# Designing an antibody against a ribbon-helix-helix CopG domain-containing protein

Target, from Bacillota: MSRVQFYPDKDLLKALDKDAKRYGVTMSMLVNDLLKRHYGLVPETSLSETELNSIIFQEIKDFIKSKKTGEEFDLLRASKTFSEIEMTYSGRPSTIRAKIGKNFAKAVGHHPDFKGVEVVKINDKIKRNLNNAAIYRIK

Starting Fv, with heavy chain (HC) and light chain (LC) each numbered sequentially: VH: EVQLVESGGGLIQPGGSLRLSCVVSGFTVSLFYMSWIRQAPGKGLEWVSVITSSGFIDYADSVKGRFTISRDSSQNTLYLQMNSLRAEDTAVYYCARLGPPKYAWGQGTLVTVSS VL: DIQMTQSPSPLSASVGDRVTITCQASQDVYDYLNWYQQKPGKAPKLLIHDADLLEAGVPSRFSGSGSGTDFTFTISSLQPEDIATYYCQQLFSDAVTFGGGTKVEIK

Predicted starting complex, target first:
Amino acid sequence: MSRVQFYPDKDLLKALDKDAKRYGVTMSMLVNDLLKRHYGLVPETSLSETELNSIIFQEIKDFIKSKKTGEEFDLLRASKTFSEIEMTYSGRPSTIRAKIGKNFAKAVGHHPDFKGVEVVKINDKIKRNLNNAAIYRIK
Amino acid sequence: EVQLVESGGGLIQPGGSLRLSCVVSGFTVSLFYMSWIRQAPGKGLEWVSVITSSGFIDYADSVKGRFTISRDSSQNTLYLQMNSLRAEDTAVYYCARLGPPKYAWGQGTLVTVSS
Amino acid sequence: DIQMTQSPSPLSASVGDRVTITCQASQDVYDYLNWYQQKPGKAPKLLIHDADLLEAGVPSRFSGSGSGTDFTFTISSLQPEDIATYYCQQLFSDAVTFGGGTKVEIK
């Protein structure tokens, strides 16, 4: 894994932090997407990781509009786009699917759109369905 | 790049119908929230309708029951079917993508409802 | 729907003046607030997104601040080309409602 570090000026850091929080992505994902676009490394026929994350978050937001307090869900049910991300190899999730799942888990209870959502835990362990997806609940 | 082009505006009598179209390029219309915004002559901007990426639809109270928003993914086009038109529906109608990571507006199409 | 109350309307100022426009939401919209400039016969142009982030190519004399229900848009030194109507818009709800607009004129 290669890592690049730099010292952003104050205004740049503010913009990156705010956009990353709004989109519900990591700063690394956002910076990678911005740089890939600048260098023409994102094919026009594909979505960037940040765009994909944003679409999935919008679908989850729409899904929960019709749900009642106490209803449980997982991301496979909540987002068609998320459920259609293929596993890269038999029995292993794709890197992007894992990244987006982690981004949502971090957004739960914090992001304005998902303040009314919590992860379900049993004995301090995350509840999971038969497909090993985390279970969330409407507060 | 990203472009939204409205068409279908014109002069119509009260009670008539028009269908506005917004042809989109540079993104897939069904993956994003799409809105219709209007502006009556000399007045401010007014939200008219939204269709979400998941297909939820909402309307301003002033147009409920008369206007229908829809989209066609195969033609990458957003529509606004306007029925039972009234003089107060006279406006420039814009289609817009209003959400991150990009915001985009069309140039608008004029609808005039007059006897 | 979330109501957006914008003031003043209209506003007259001299070139070089600091211009301040306020916008109040009827409920918490967090920082989901955009500011637009509209010149006659043109579509609105986005200047500021998420309350305080300038769009690319927008002059630094434009700024925004606020969160929750109270928002401020500022032109630090009014220029002749800034004659326009300015609108705030909340984007927290699906019904993305606008303020009533502020027409900025030169004295």

All structures and outcomes here are computed predictions of the interface, not measurements.

## CDR-L3 and CDR-H3

Design 1. What happens on swapping LC aspartate 94 to glycine, in CDR-L3?

Result: It ranks lower than the starting baseline. Asp94 forms a salt bridge with target Lys65, which glycine only grazes. HC Ser54 also loses its hold on target Asp62, and new contacts elsewhere apparently do not compensate.

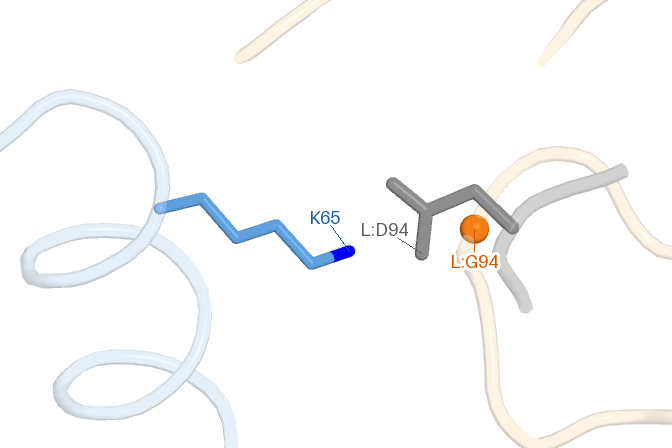
LC aspartate 94 to glycine beside target Lys65, with the old side chain gray, the new orange and target residues blue. Dashes in these pictures mark polar contacts in a single prediction; the text follows the consensus of the predictions, so the two can differ.

Design 2. How do HC proline 101 to phenylalanine and tyrosine 103 to glutamine fare in CDR-H3?

Result: The modelled interface improves, and this becomes the baseline. Phe101 keeps proline's contact with target Tyr23 and also reaches Glu51. Gln103 gives up a faint contact with target Arg22. The larger ring at 101 may explain the gain, but neither swap is tested alone.

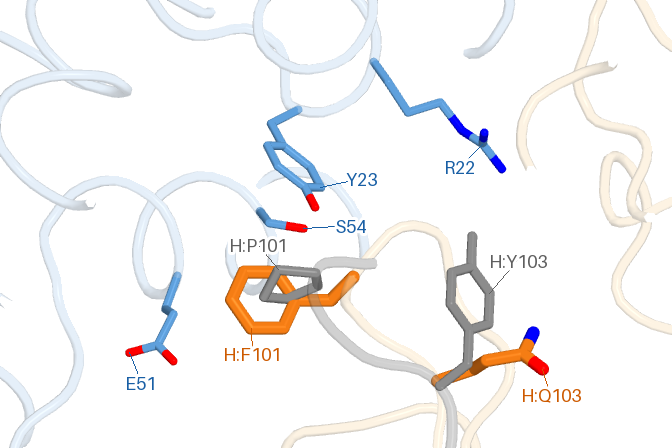
HC proline 101 to phenylalanine and tyrosine 103 to glutamine, with target Arg22, Tyr23, Glu51 and Ser54.

Design 3. What about HC phenylalanine 101 to asparagine?

Result: The swap is predicted to be harmless, though no better, so Phe101 stays. Asparagine only skims target Tyr23, Thr50, Glu51 and Ser54. Losing the ring's packing costs little, which cautions against crediting it for the previous gain.

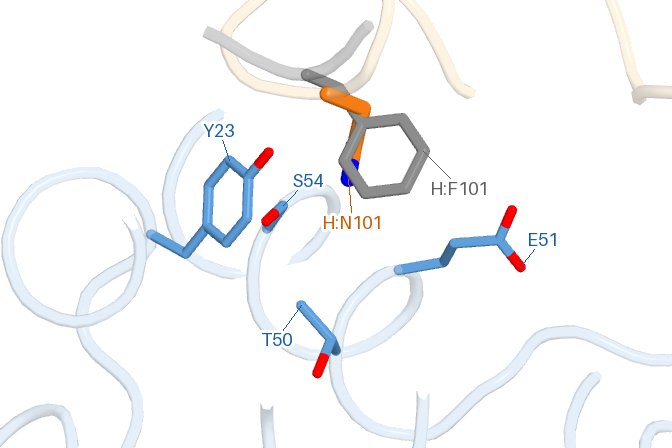
HC phenylalanine 101 to asparagine, with target Tyr23, Thr50, Glu51 and Ser54.

## CDR-H1 and the target's charged helices

Design 4. What follows from HC leucine 31 to tyrosine and tyrosine 33 to glutamate in CDR-H1, plus LC leucine 91 to aspartate in CDR-L3?

Result: It ranks higher, and all three swaps enter the baseline. Tyr31 extends leucine's contact with target Ile55 to Leu47, covering more hydrophobic surface. Asp91 turns a glancing contact with target Arg22 into a salt bridge and a backbone hydrogen bond. Glu33 loses tyrosine's packing against target Gln58 and Asp62 and its hydrogen bond to Asp62. The gains plausibly outweigh that loss, though the credit cannot be divided.

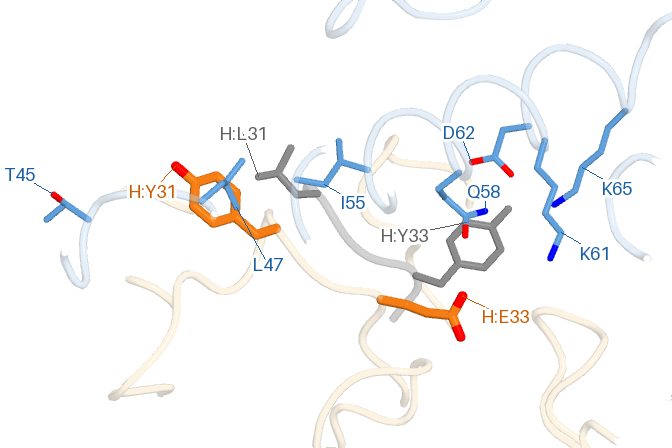
HC leucine 31 to tyrosine and tyrosine 33 to glutamate, with target residues including Leu47, Ile55, Gln58 and Asp62.

Design 5. What does LC aspartate 31 to glutamate do in CDR-L1?

Result: The rank is essentially unchanged, and Asp31 stays. Both acids form a salt bridge with target Lys18, whose flexible side chain can probably accommodate either length.

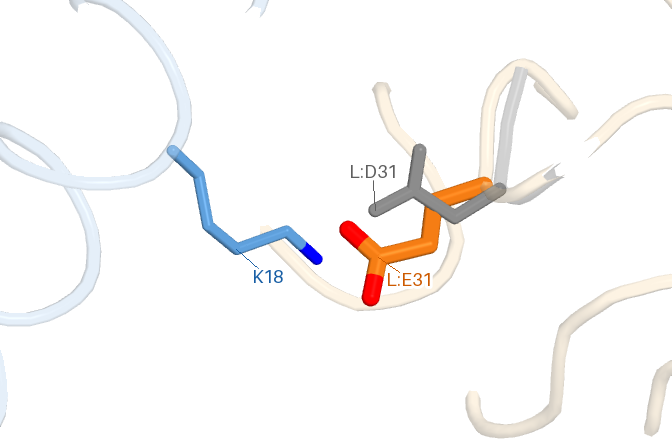
LC aspartate 31 to glutamate, with target Lys18.

Design 6. How does LC leucine 53 to arginine, in CDR-L2, combine with LC aspartate 94 to glycine?

Result: The modelled interface deteriorates sharply. Arg53 gains a salt bridge with target Asp19 but gives up leucine's fit against Lys14, Ala15 and Lys18. Gly94 loses the salt bridges that aspartate now makes with target Lys61 and Lys65. Glycine has already ranked lower alone, so arginine's share is uncertain.

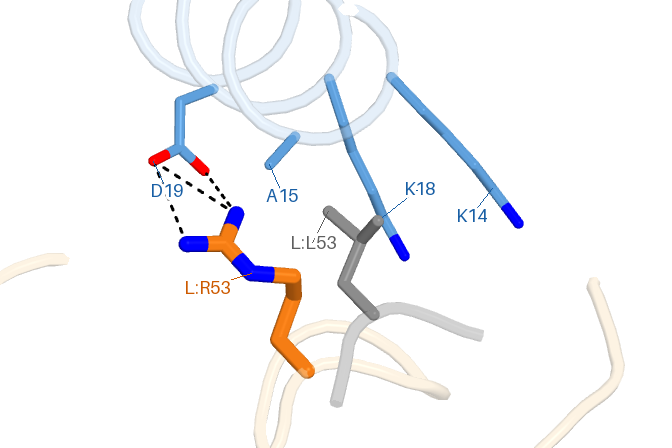
LC leucine 53 to arginine, with target Lys14, Ala15, Lys18 and Asp19.

Design 7. What about LC histidine 49 to arginine, in the framework next to CDR-L2?

Result: This swap is predicted to be helpful and joins the baseline. Histidine's hydrogen bond to target Asp19 becomes a salt bridge. Arginine is reliably positive where histidine is mostly neutral, which likely suits this acid, especially with the negative LC Asp50 nearby.

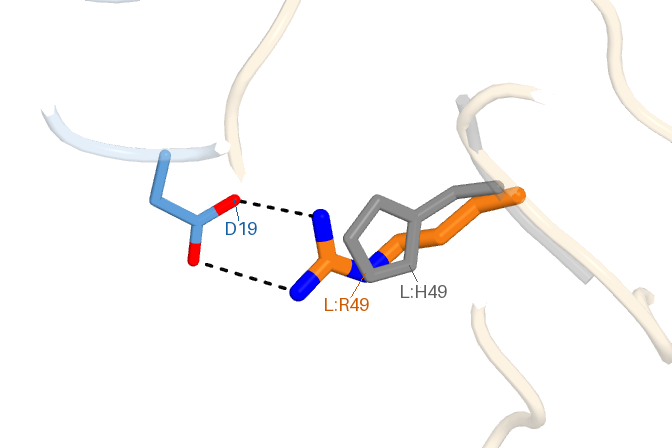
LC histidine 49 to arginine, with target Asp19.

## Around target Asp62 and Lys65

Design 8. What comes of HC tyrosine 31 to phenylalanine, serine 54 to proline and phenylalanine 101 to tryptophan, one in each HC loop?

Result: It ranks far lower. The binder has no reliable modelled placement, so its new contacts are unknown. In the baseline, Ser54 hydrogen-bonds to target Asp62, Tyr31 covers target Leu47 and Ile55, and Phe101 lies against target Tyr23, Thr50, Glu51 and Ser54. Proline lacks serine's hydroxyl and constrains the backbone, while tryptophan adds bulk, but no swap can be singled out.

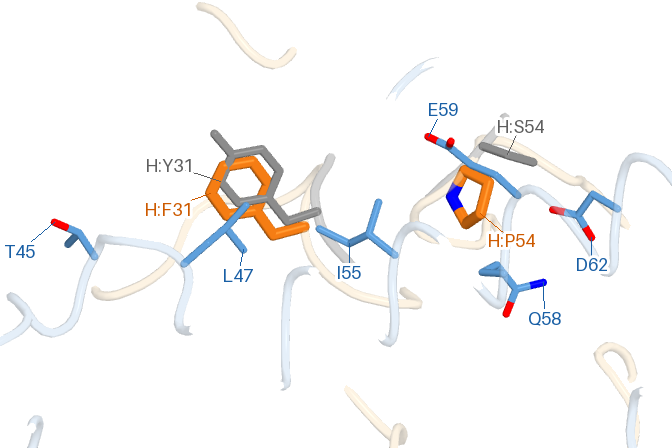
HC serine 54 to proline and tyrosine 31 to phenylalanine, laid onto the baseline pose, with target residues including Leu47, Ile55, Glu59 and Asp62.

Design 9. How do HC threonine 52 to glycine, LC aspartate 52 to threonine and LC aspartate 94 to tyrosine fare together?

Result: The combination is predicted to be very harmful. In CDR-H2, Gly52 loses threonine's contact with target Gln58 and hydrogen bond to Asp62. In CDR-L2, Thr52 cannot keep the salt bridges to target Lys14 and Lys18. Tyr94 hydrogen-bonds to target Gln58 and Asp62 but forfeits the bridges to Lys61 and Lys65. Losing charge pairs on both helices probably contributes.

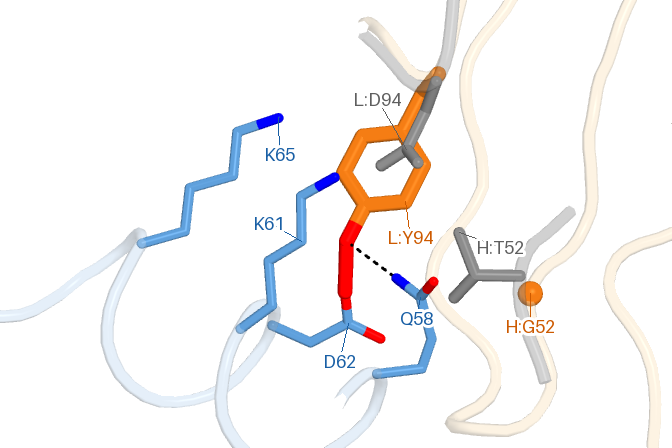
LC aspartate 94 to tyrosine and HC threonine 52 to glycine, with target Gln58, Lys61, Asp62 and Lys65.

Design 10. What does LC aspartate 94 to leucine do alone?

Result: The modelled interface deteriorates. Leucine removes a possible repulsion from target Asp62, but it also loses the salt bridges to Lys61 and Lys65 and makes only passing contacts. Since glycine also ranks lower, the negative charge seems to matter more than filling the space.

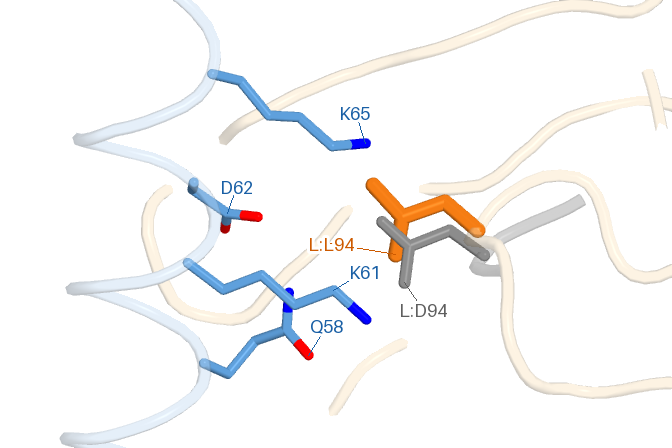
LC aspartate 94 to leucine, with target Gln58, Lys61, Asp62 and Lys65.

## The target's Pro112 loop and the CDR1 and CDR2 loops

Design 11. What happens with LC tyrosine 30 to valine, in CDR-L1?

Result: It ranks level with the baseline, which keeps Tyr30. Valine still rests against target Pro112 but no longer reaches Lys115, suggesting that the lysine contact adds little.

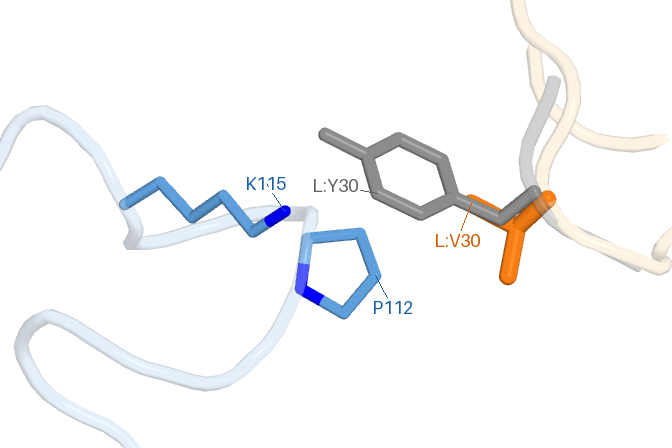
LC tyrosine 30 to valine, with target Pro112 and Lys115.

Design 12. What about HC phenylalanine 32 to glycine in CDR-H1, with serine 53 to threonine and phenylalanine 56 to tyrosine in CDR-H2?

Result: The set is predicted to be harmless but brings no gain, so it is not kept. Gly32 loses the ring's contact with target Glu51, while threonine's extra methyl group may be what lets it settle against target Ile55. Tyr56 lies against target Asp62 and Lys65, as phenylalanine does. Small gains and losses may cancel.

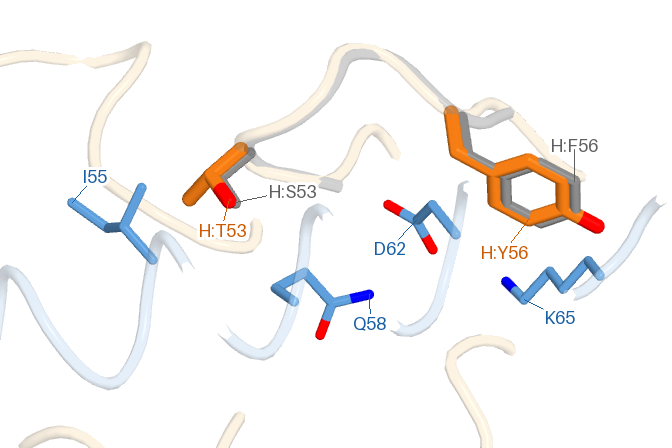
HC phenylalanine 56 to tyrosine and serine 53 to threonine, with target Ile55, Gln58, Asp62 and Lys65.

Design 13. What follows from HC tyrosine 31 to phenylalanine, HC phenylalanine 32 to lysine and LC aspartate 52 to histidine?

Result: This design ranks lower. Phe31 keeps target Ile55 but loses Leu47, and Lys32 forms no salt bridge with target Glu51 despite the opposite charge. His52 leans on target Lys18 without aspartate's bridges to Lys14 and Lys18. HC Thr52 also loses its hydrogen bond to target Asp62, so several causes are possible.

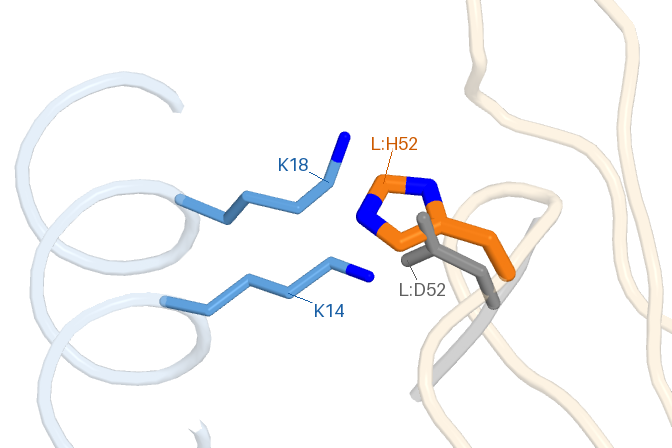
LC aspartate 52 to histidine, with target Lys14 and Lys18.

Design 14. How do HC proline 100 to threonine, LC tyrosine 30 to threonine and LC aspartate 50 to threonine fare?

Result: The modelled interface holds steady, and the baseline stands. Thr100, in CDR-H3, loses proline's packing against target Arg22 and Tyr23 and the backbone hydrogen bond to Tyr23. Thr30 only brushes target Pro112. Thr50, in CDR-L2, keeps a backbone hydrogen bond to target Lys18 and sheds both a salt bridge with Arg22 and an unfavorable closeness to Asp19. That relief may offset some losses, but the contacts do not fully explain the tie.

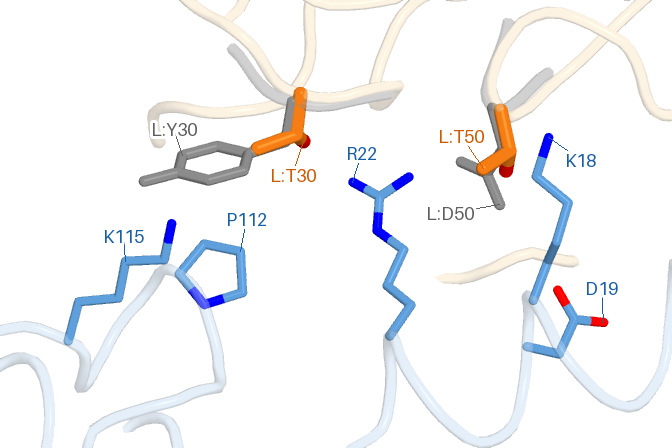
LC aspartate 50 to threonine and tyrosine 30 to threonine, with target Lys18, Asp19, Arg22, Pro112 and Lys115.

## The target's acidic residues

Design 15. What comes of HC glutamate 33 to asparagine, HC serine 54 to histidine and LC tyrosine 30 to tryptophan?

Result: Together they are predicted to be harmful. Asn33 gains a hydrogen bond to target Gln58, and Trp30 keeps the contacts with target Pro112 and Lys115. His54 still sits against target Glu59 and Asp62 but lacks serine's hydrogen bond to Asp62. That loss is a plausible cause, though it is not isolated.

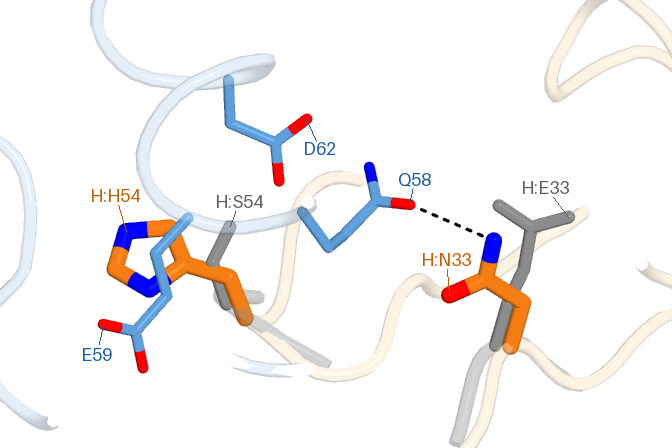
HC serine 54 to histidine and glutamate 33 to asparagine, with target Gln58, Glu59 and Asp62.

Design 16. What about HC tyrosine 31 to histidine with HC serine 54 to valine?

Result: The rank falls steeply. The model cannot place the binder with confidence, leaving no contacts to compare. Histidine offers target Leu47 and Ile55 a smaller, more polar ring, and valine has no hydroxyl for target Asp62. Either change could contribute.

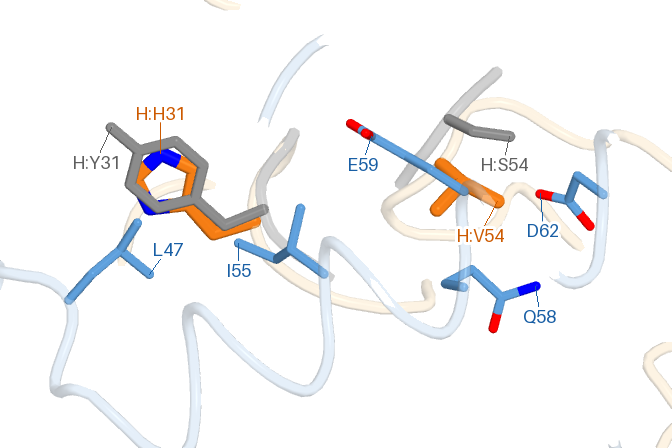
HC serine 54 to valine and tyrosine 31 to histidine, laid onto the baseline pose, with target Leu47, Ile55, Gln58, Glu59 and Asp62.

Design 17. What does LC arginine 49 to glutamate do?

Result: The modelled interface deteriorates severely. The salt bridge with target Asp19 gives way to two negative charges side by side. Arginine ranks above histidine and far above glutamate, an order consistent with charge governing this position.

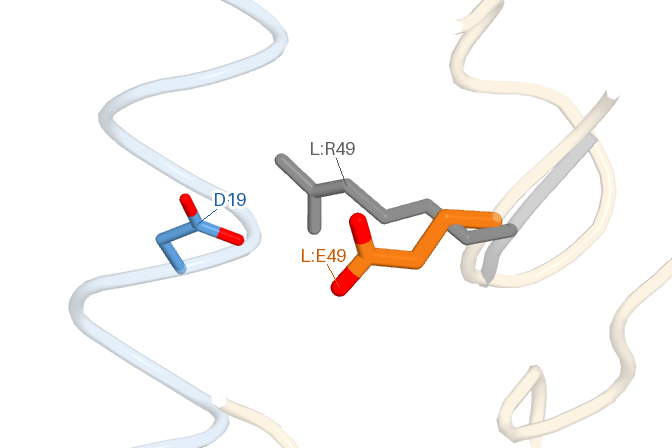
LC arginine 49 to glutamate, with target Asp19.

## What this target wants from a binder

Design 7 is the best overall, with a confidently predicted interface that ranks far higher than the start. It carries HC Tyr31, Glu33, Phe101 and Gln103, and LC Arg49 and Asp91.

Final sequence: VH: EVQLVESGGGLIQPGGSLRLSCVVSGFTVSYFEMSWIRQAPGKGLEWVSVITSSGFIDYADSVKGRFTISRDSSQNTLYLQMNSLRAEDTAVYYCARLGPFKQAWGQGTLVTVSS VL: DIQMTQSPSPLSASVGDRVTITCQASQDVYDYLNWYQQKPGKAPKLLIRDADLLEAGVPSRFSGSGSGTDFTFTISSLQPEDIATYYCQQDFSDAVTFGGGTKVEIK

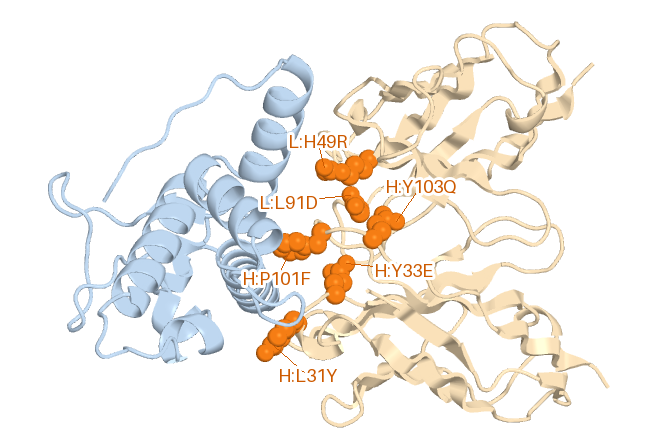
The final complex, with the target pale blue, the binder pale orange and side chains that differ from the start as orange spheres.

The predictions most clearly favor matched charges: arginine at LC 49 for target Asp19, and aspartate at LC 94 for target Lys61 and Lys65. Single swaps support both. Evidence from combined swaps also favors acids at LC 52, facing target Lys14 and Lys18, and LC 91, facing target Arg22, with leucine at LC 53 beside target Ala15.

On the HC, they favor small hydroxyl side chains, Thr52 and Ser54, for target Asp62, and Tyr31 across target Leu47 and Ile55. These preferences also rest on combined swaps.

There is more freedom at LC 30, where valine serves as well as tyrosine, at LC 31, which accepts either acid, and at HC 101, which tolerates asparagine. The predictions argue against an acid at LC 49 or a neutral residue at LC 94 and, less certainly, against removing the charge at LC 52 or the hydroxyl at HC 54.